# An antibody Fv against a COG4315 family lipoprotein

An arginine stood out in this site, sitting on a loop within reach of all three heavy-chain CDRs, near a glycine-rich stretch. It belonged to our target, a COG4315 family predicted lipoprotein from Rhodobacterales. Every structure and outcome here came from a model, and none from an experiment.

The target: MKTKMMIASALLALTTGVAMATPTIDVNTGIGPVVADEASGKTLYTFRKDRRGKSNCTGSCAASWPPFLVNGTAAANDGSKVIKRADGTLQWATAAGLPLYFWAGDSAAGDTKGDGVGGVWDAARR

The starting Fv: VH: EVQLEESGGGLVTPGGSLRLSCAASGYTSSTDMMSWVRQTPEKRLEWVAFINGATGITSYPDTVKGRFTISRDDAKNTLYLQMSSLQSEDTAMYYCTRVDDDGDQYWGRGTTLTVSS VL: QAVVTQESALTTSPGETVTLTCRSSTGALKPFDPVNWVQEKPDHLFTGLIGAMNDRNAGVPVRFSGSLIGGKAALTITGAQTEDEAIYFCALQESKSYVFGGGTKLTVL

Structure prediction before any mutation:
Amino acid sequence: MKTKMMIASALLALTTGVAMATPTIDVNTGIGPVVADEASGKTLYTFRKDRRGKSNCTGSCAASWPPFLVNGTAAANDGSKVIKRADGTLQWATAAGLPLYFWAGDSAAGDTKGDGVGGVWDAARR
Amino acid sequence: EVQLEESGGGLVTPGGSLRLSCAASGYTSSTDMMSWVRQTPEKRLEWVAFINGATGITSYPDTVKGRFTISRDDAKNTLYLQMSSLQSEDTAMYYCTRVDDDGDQYWGRGTTLTVSS
Amino acid sequence: QAVVTQESALTTSPGETVTLTCRSSTGALKPFDPVNWVQEKPDHLFTGLIGAMNDRNAGVPVRFSGSLIGGKAALTITGAQTEDEAIYFCALQESKSYVFGGGTKLTVL
């Protein structure tokens, strides 16, 4: 029940603490429920060339498919995992360990334009 | 070395129905994304059906939506295109295509559909 | 309703470098736009060459490369071979939809 825990707390805190946030939410779309970034509502994607715990989308691939990077504490209550990219940055992953990305071609929350791209990109699903 | 072989093309009168098949051999995955693409007598390529093998999500252009249905039988490693309400504009060479998890695209040799009175 | 435009025909010679272009009526292409290149040889032989603008398919000779030049997708053949004589199609992908260009007939003399 993601919306009921509410917020009574995070807003009184000093900036000294890392806010505890669920990194993802489910969003209903024209292709059914997808996993999205909670902060922006933008759809997240998985890459078929990846392996559990390893991102193979680097360089220009990552410019097109920006990794969903960890901001602050790597804690989540939705089963999400964290992987380390080759450049040392930390990226959110699904519970199965598949790295998560945005699609640069999506402009708004609820867009799913990355689904099916290149035959190797899928909108993430729980 | 994935190989795709279409079959089931032929001569059909307007309003008729026909099912195309595409048998795959070599290493393939039921999760591959698959499509049907046609080449018209004018040599134009037109996409006509898509299926994501992992999710079953399909997509069609407006020109065939409601008349064409893409499906597959994973046990037979076969992709289908069921076509109904065929019109003369559907006359083309029909190709199945497949994209593997490495992003490599494979094409079949095609099967011909002629819709004529 | 994008219209995808390619040169109708180009002529080159063995050993020359030739560039085929592909543009969209909706505007300049971006580096991450998903553009595919496909080769058609006689008797309806289609071969996937390039995906995702610049990713060469397995087994495709290194003389084929994809790039973005001046807002257009480009297929460059560096050191053209006589067997490269073919029709080349580009396709723009938007999610699960494809729009093909009209194809470029490349002659190698």

I'll mark the binder's heavy and light chains H: and L:, and leave target residues unprefixed. Numbering is sequential along each chain.

## 1. H:N52->Y

We began in CDR-H2, where tyrosine replaced H:N52, a hydrogen-bond partner of R48 and D122. The mutation was predicted to be highly deleterious. The ring lay against D115 and G116 instead, and H:M33 lost R48. Apparently, bulk was no substitute for those polar bonds.

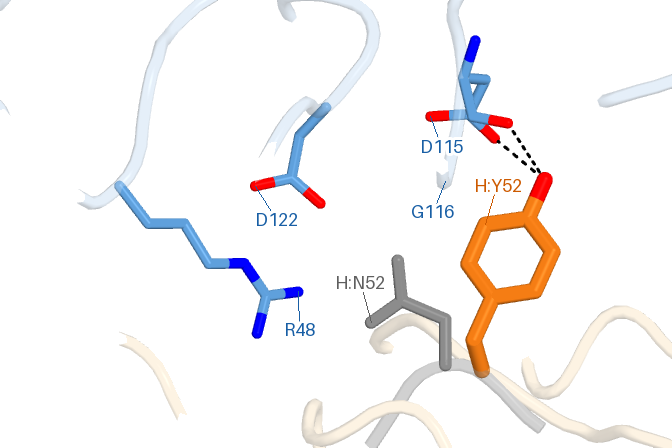
H:N52->Y with R48, D115, G116 and D122, showing the old side chain in gray, the new in orange and the target in blue. Here and below, any dashes link polar atoms that lie close in one sampled model; the text counts only contacts that most of the models share.

## 2. L:Y98->F

This mutation took the hydroxyl off L:Y98, a CDR-L3 residue with no lasting target contact. It was predicted to be beneficial, and the variant became the reference, our best design so far. Phenylalanine also stayed clear of the target, but L:F32 gained contact with G105, suggesting an indirect effect.

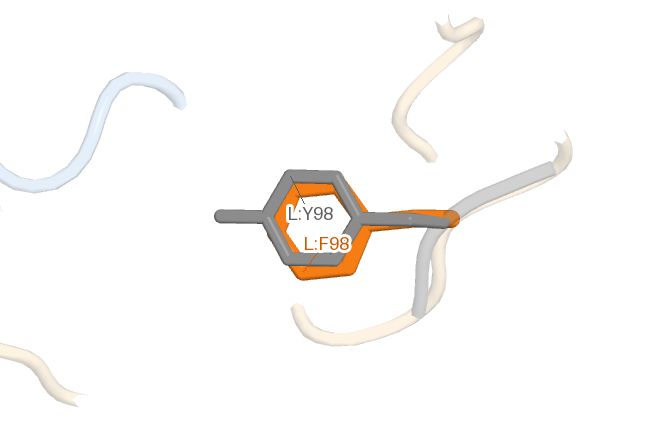
L:Y98->F, with no target residue close enough to draw.

## 3. H:N52->S

Back at the asparagine linking R48 and D122, we had the shorter serine. By the model, this variant was far less likely to bind than the reference. Serine held neither partner. H:M33 lost R48 and G116, while L:F32 left W103 and met S60 and C61. Together with tyrosine, this suggested that the position needed the amide's particular reach and hydrogen bonding.

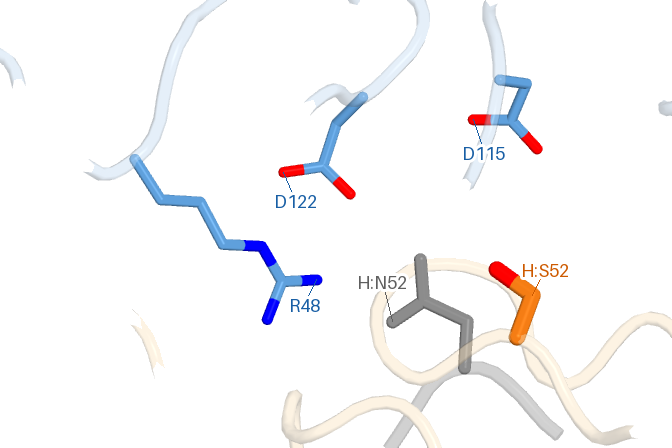
H:N52->S beside R48, D115 and D122.

## 4. L:N54->G

In CDR-L2, glycine replaced L:N54, which only grazed S60. The variant was superior by the score and became the reference, carrying L:Y98->F along. Glycine made no lasting contact itself, but its neighbor L:M53 settled against V120 and W121. A freer backbone may have let the methionine reach that hydrophobic patch.

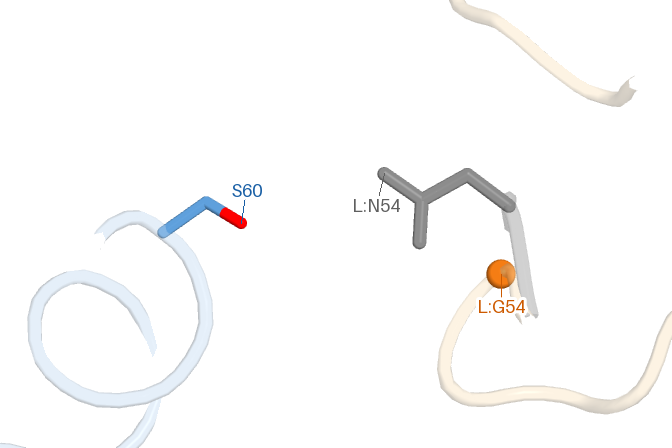
L:N54->G near S60.

## 5. L:S95->D

L:S95, in CDR-L3, rested on K113 and hydrogen-bonded to the backbones of K113 and D115. Aspartate here was predicted to be harmful. It still touched K113, but both bonds disappeared, and L:M53 lost V120. The larger side chain probably disturbed a close approach between backbones.

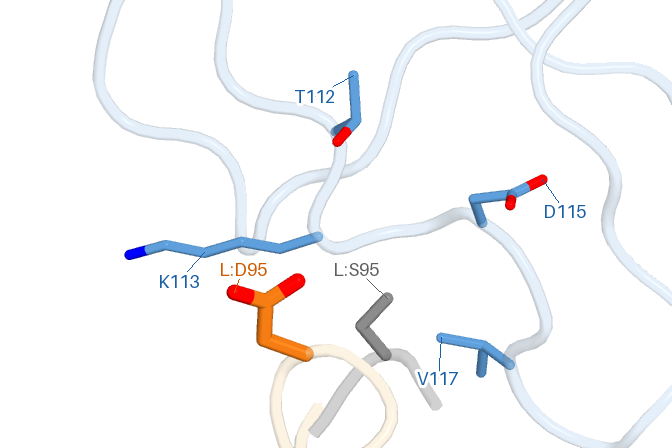
L:S95->D with T112, K113, D115 and V117.

## 6. H:T55->V

Next, a methyl replaced the hydroxyl of H:T55, which brushed R125 from CDR-H2. The result was inferior by the score. Valine did pack against R125, but H:N52 lost its bond to D122, and H:M33 lost R48 and G116. The new contact seemingly cost more nearby than it supplied.

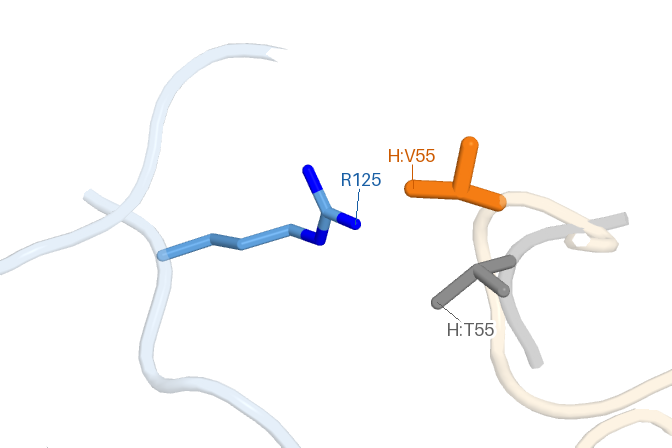
H:T55->V beside R125.

## 7. H:D100->E

H:D100, in CDR-H3, skimmed G119 and V120. Lengthening it to glutamate was predicted to be neutral, and the reference stayed. The contacts remained just as faint, as one might expect from a like-charged swap at the fringe.

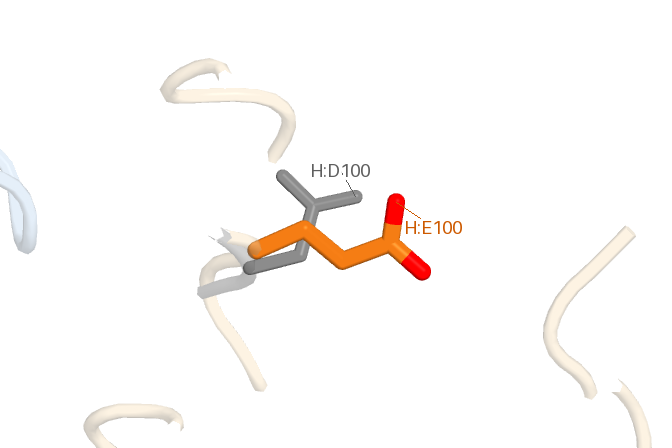
H:D100->E, with no target residue near enough to show.

## 8. L:P34->L

In CDR-L1, L:P34 sat against W103 and V117. Leucine in its place was predicted to be severely damaging. Yet it touched the same partners, and only the contact of L:M53 with V120 went, so the contacts hardly explained the size of the drop. Perhaps proline's rigid ring held the loop in shape.

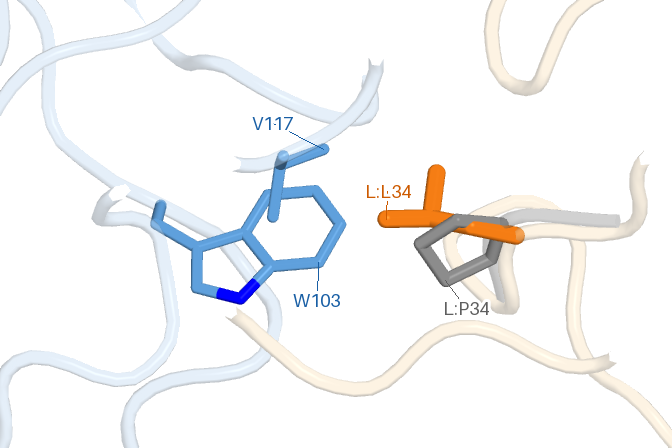
L:P34->L against W103 and V117.

## 9. L:S95->F

We returned to the serine bonded to the K113 and D115 backbones, now with phenylalanine. By the score, this variant was far inferior. It touched K113 without either hydrogen bond, L:K96 lost its salt bridge to D115, and L:M53 lost V120. Again, the space seemed to suit a small residue.

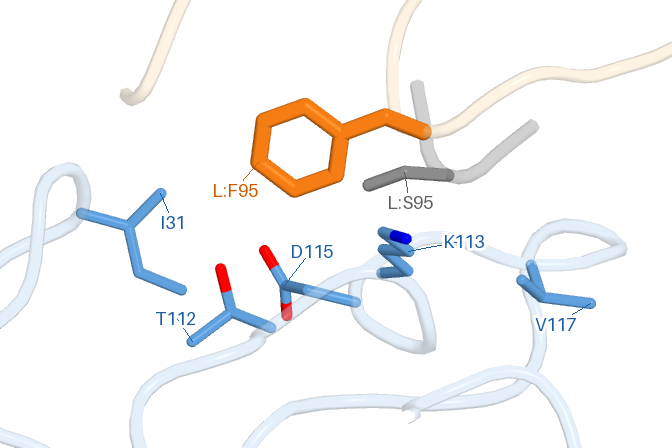
L:S95->F among I31, T112, K113, D115 and V117.

## 10. L:Q93->K

Nearby, L:Q93 lay on V117 and hydrogen-bonded to the backbones of G116 and G118. Lysine made the Fv much less likely to bind, by the model. It bonded to the K113 backbone instead, while L:S95 lost K113 and L:F32 lost G105. Glycines leave backbone accessible, and an amide, which both donates and accepts hydrogen bonds, plausibly matched it better.

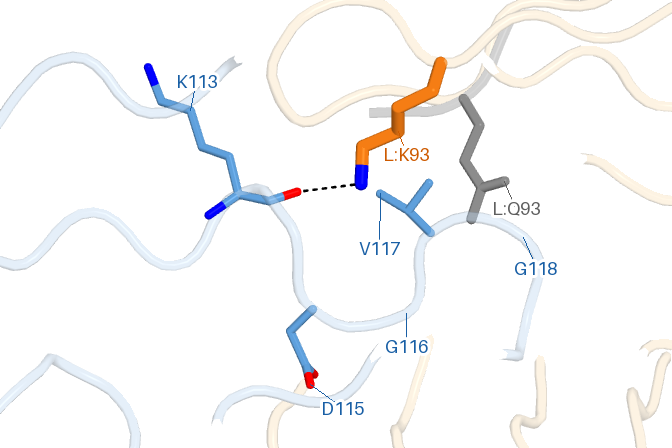
L:Q93->K with K113, D115, G116, V117 and G118.

## 11. L:S95->R

What about arginine at L:S95, where serine held the backbones of K113 and D115? It was predicted to be very harmful. Arginine found no stable partner, despite the acidic D115, and L:M53 again lost V120. Acidic, aromatic and basic replacements had all forfeited the hydrogen bonds, pointing to fit more than charge.

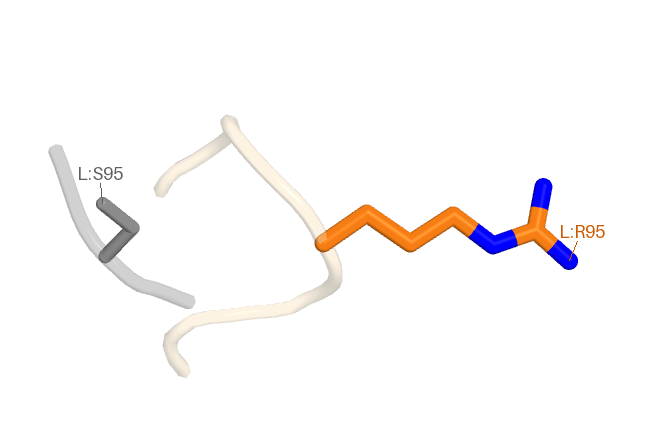
L:S95->R, with the old binder laid onto the new pose and no target residue close enough to draw.

## 12. H:D101->S

H:D101, in CDR-H3, leaned on R48 and formed a salt bridge with it. Serine was predicted to be tolerated, leaving the reference unchanged. It made only glancing contact with R48, K49 and V120. The bridge apparently added little, perhaps because pairing the charges barely repaid the cost of shedding their water.

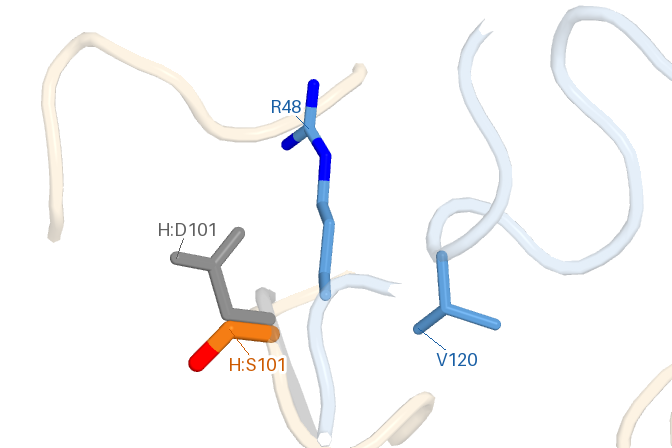
H:D101->S near R48 and V120.

## 13. L:F32->T

From CDR-L1, L:F32 covered S64, W103, A104 and G105. Shrinking it to threonine was predicted to be harmless, though the mutation was not carried forward. Threonine kept all of these but S64, so an aromatic ring seemed unnecessary.

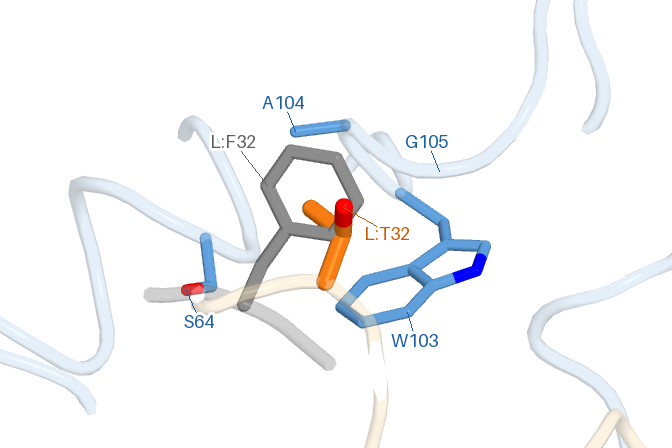
L:F32->T with S64, W103, A104 and G105.

## 14. H:A54->V

H:A54, in CDR-H2, touched R48 only lightly. Valine there was predicted to be strongly deleterious. It merely grazed R48 and D122, but H:N52 abandoned both for D115, and H:M33 lost R48. The branched side chain may have crowded the asparagine away from its partners.

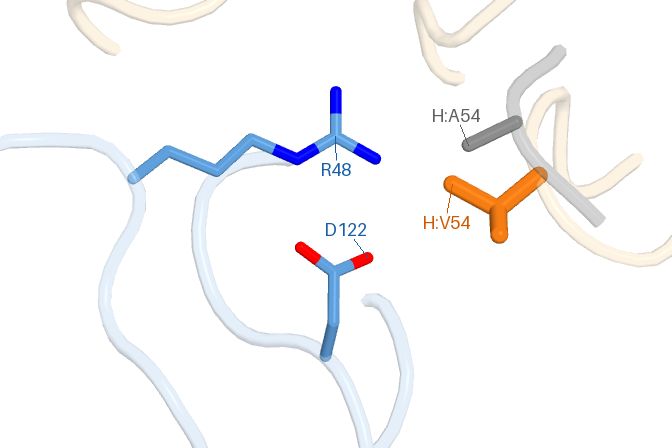
H:A54->V beside R48 and D122.

## 15. H:M33->H

In CDR-H1, H:M33 lay across R48, G116 and G119. With histidine, the Fv was less likely to bind, by the model. The ring kept the glycines but lost R48. H:N52 again traded R48 and D122 for D115, and L:S95 lost its backbone bond to K113. Flexible methionine probably fitted this space better than a rigid, polar ring.

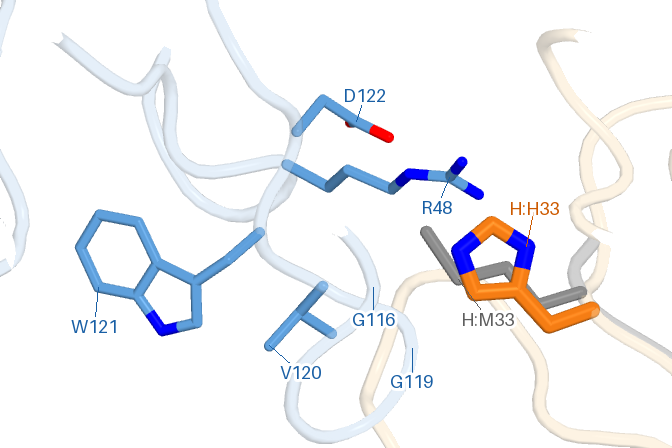
H:M33->H among R48, G116, G119, V120, W121 and D122.

## 16. H:I57->L

H:I57 rested on I31 from CDR-H2. Its isomer leucine was predicted to be neutral, and the reference stood. The contact with I31 persisted, suggesting that either hydrophobic shape served.

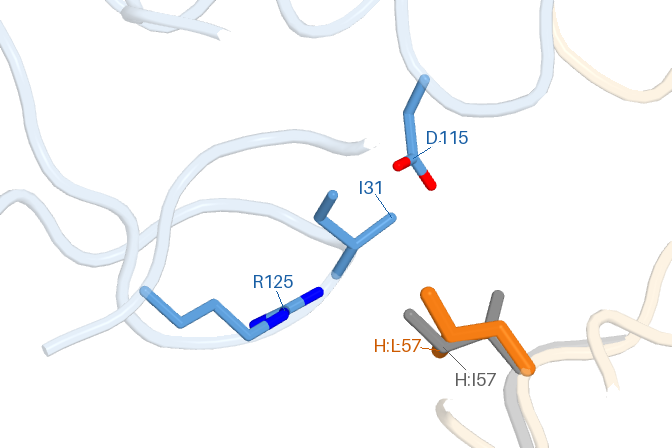
H:I57->L with I31, D115 and R125.

## The final design and what the predictions favored

The best design combined L:Y98->F and L:N54->G. By the model, it was far more likely to bind than the start, and its interface was predicted with confidence.

Its sequence: VH: EVQLEESGGGLVTPGGSLRLSCAASGYTSSTDMMSWVRQTPEKRLEWVAFINGATGITSYPDTVKGRFTISRDDAKNTLYLQMSSLQSEDTAMYYCTRVDDDGDQYWGRGTTLTVSS VL: QAVVTQESALTTSPGETVTLTCRSSTGALKPFDPVNWVQEKPDHLFTGLIGAMGDRNAGVPVRFSGSLIGGKAALTITGAQTEDEAIYFCALQESKSFVFGGGTKLTVL

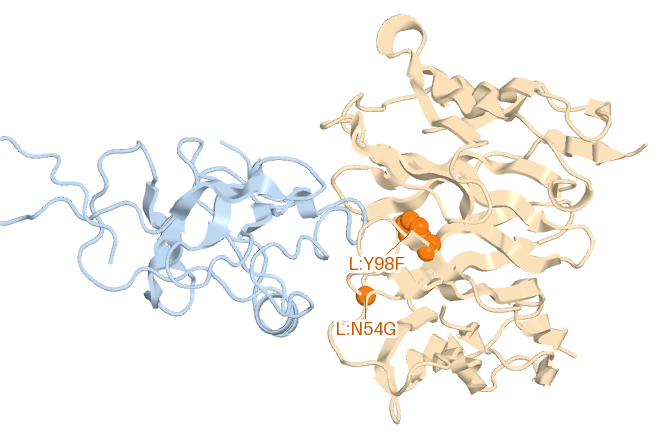
The final complex, with the target pale blue, the binder pale orange and the side chains changed from the start as orange spheres.

So what did this target want? On the heavy chain, the predictions favored an asparagine at H:52 to link R48 and D122, and a methionine at H:33 to lie across R48 and the glycine-rich loop. On the light chain, they favored the amide of L:Q93 and the small, polar L:S95 against that loop's backbone, with proline at L:34 by W103 and V117. They also preferred two residues that seemed to act indirectly: glycine at L:54, beside the methionine covering F47, V120 and W121, and phenylalanine at L:98.

There was some latitude at H:57, H:100, H:101 and L:32, even when a salt bridge or a ring was lost. The things to avoid, by the model, were larger residues at L:95, lysine at L:93, leucine at L:34, and anything that cost H:N52 its partners, including valine nearby at H:54 or H:55.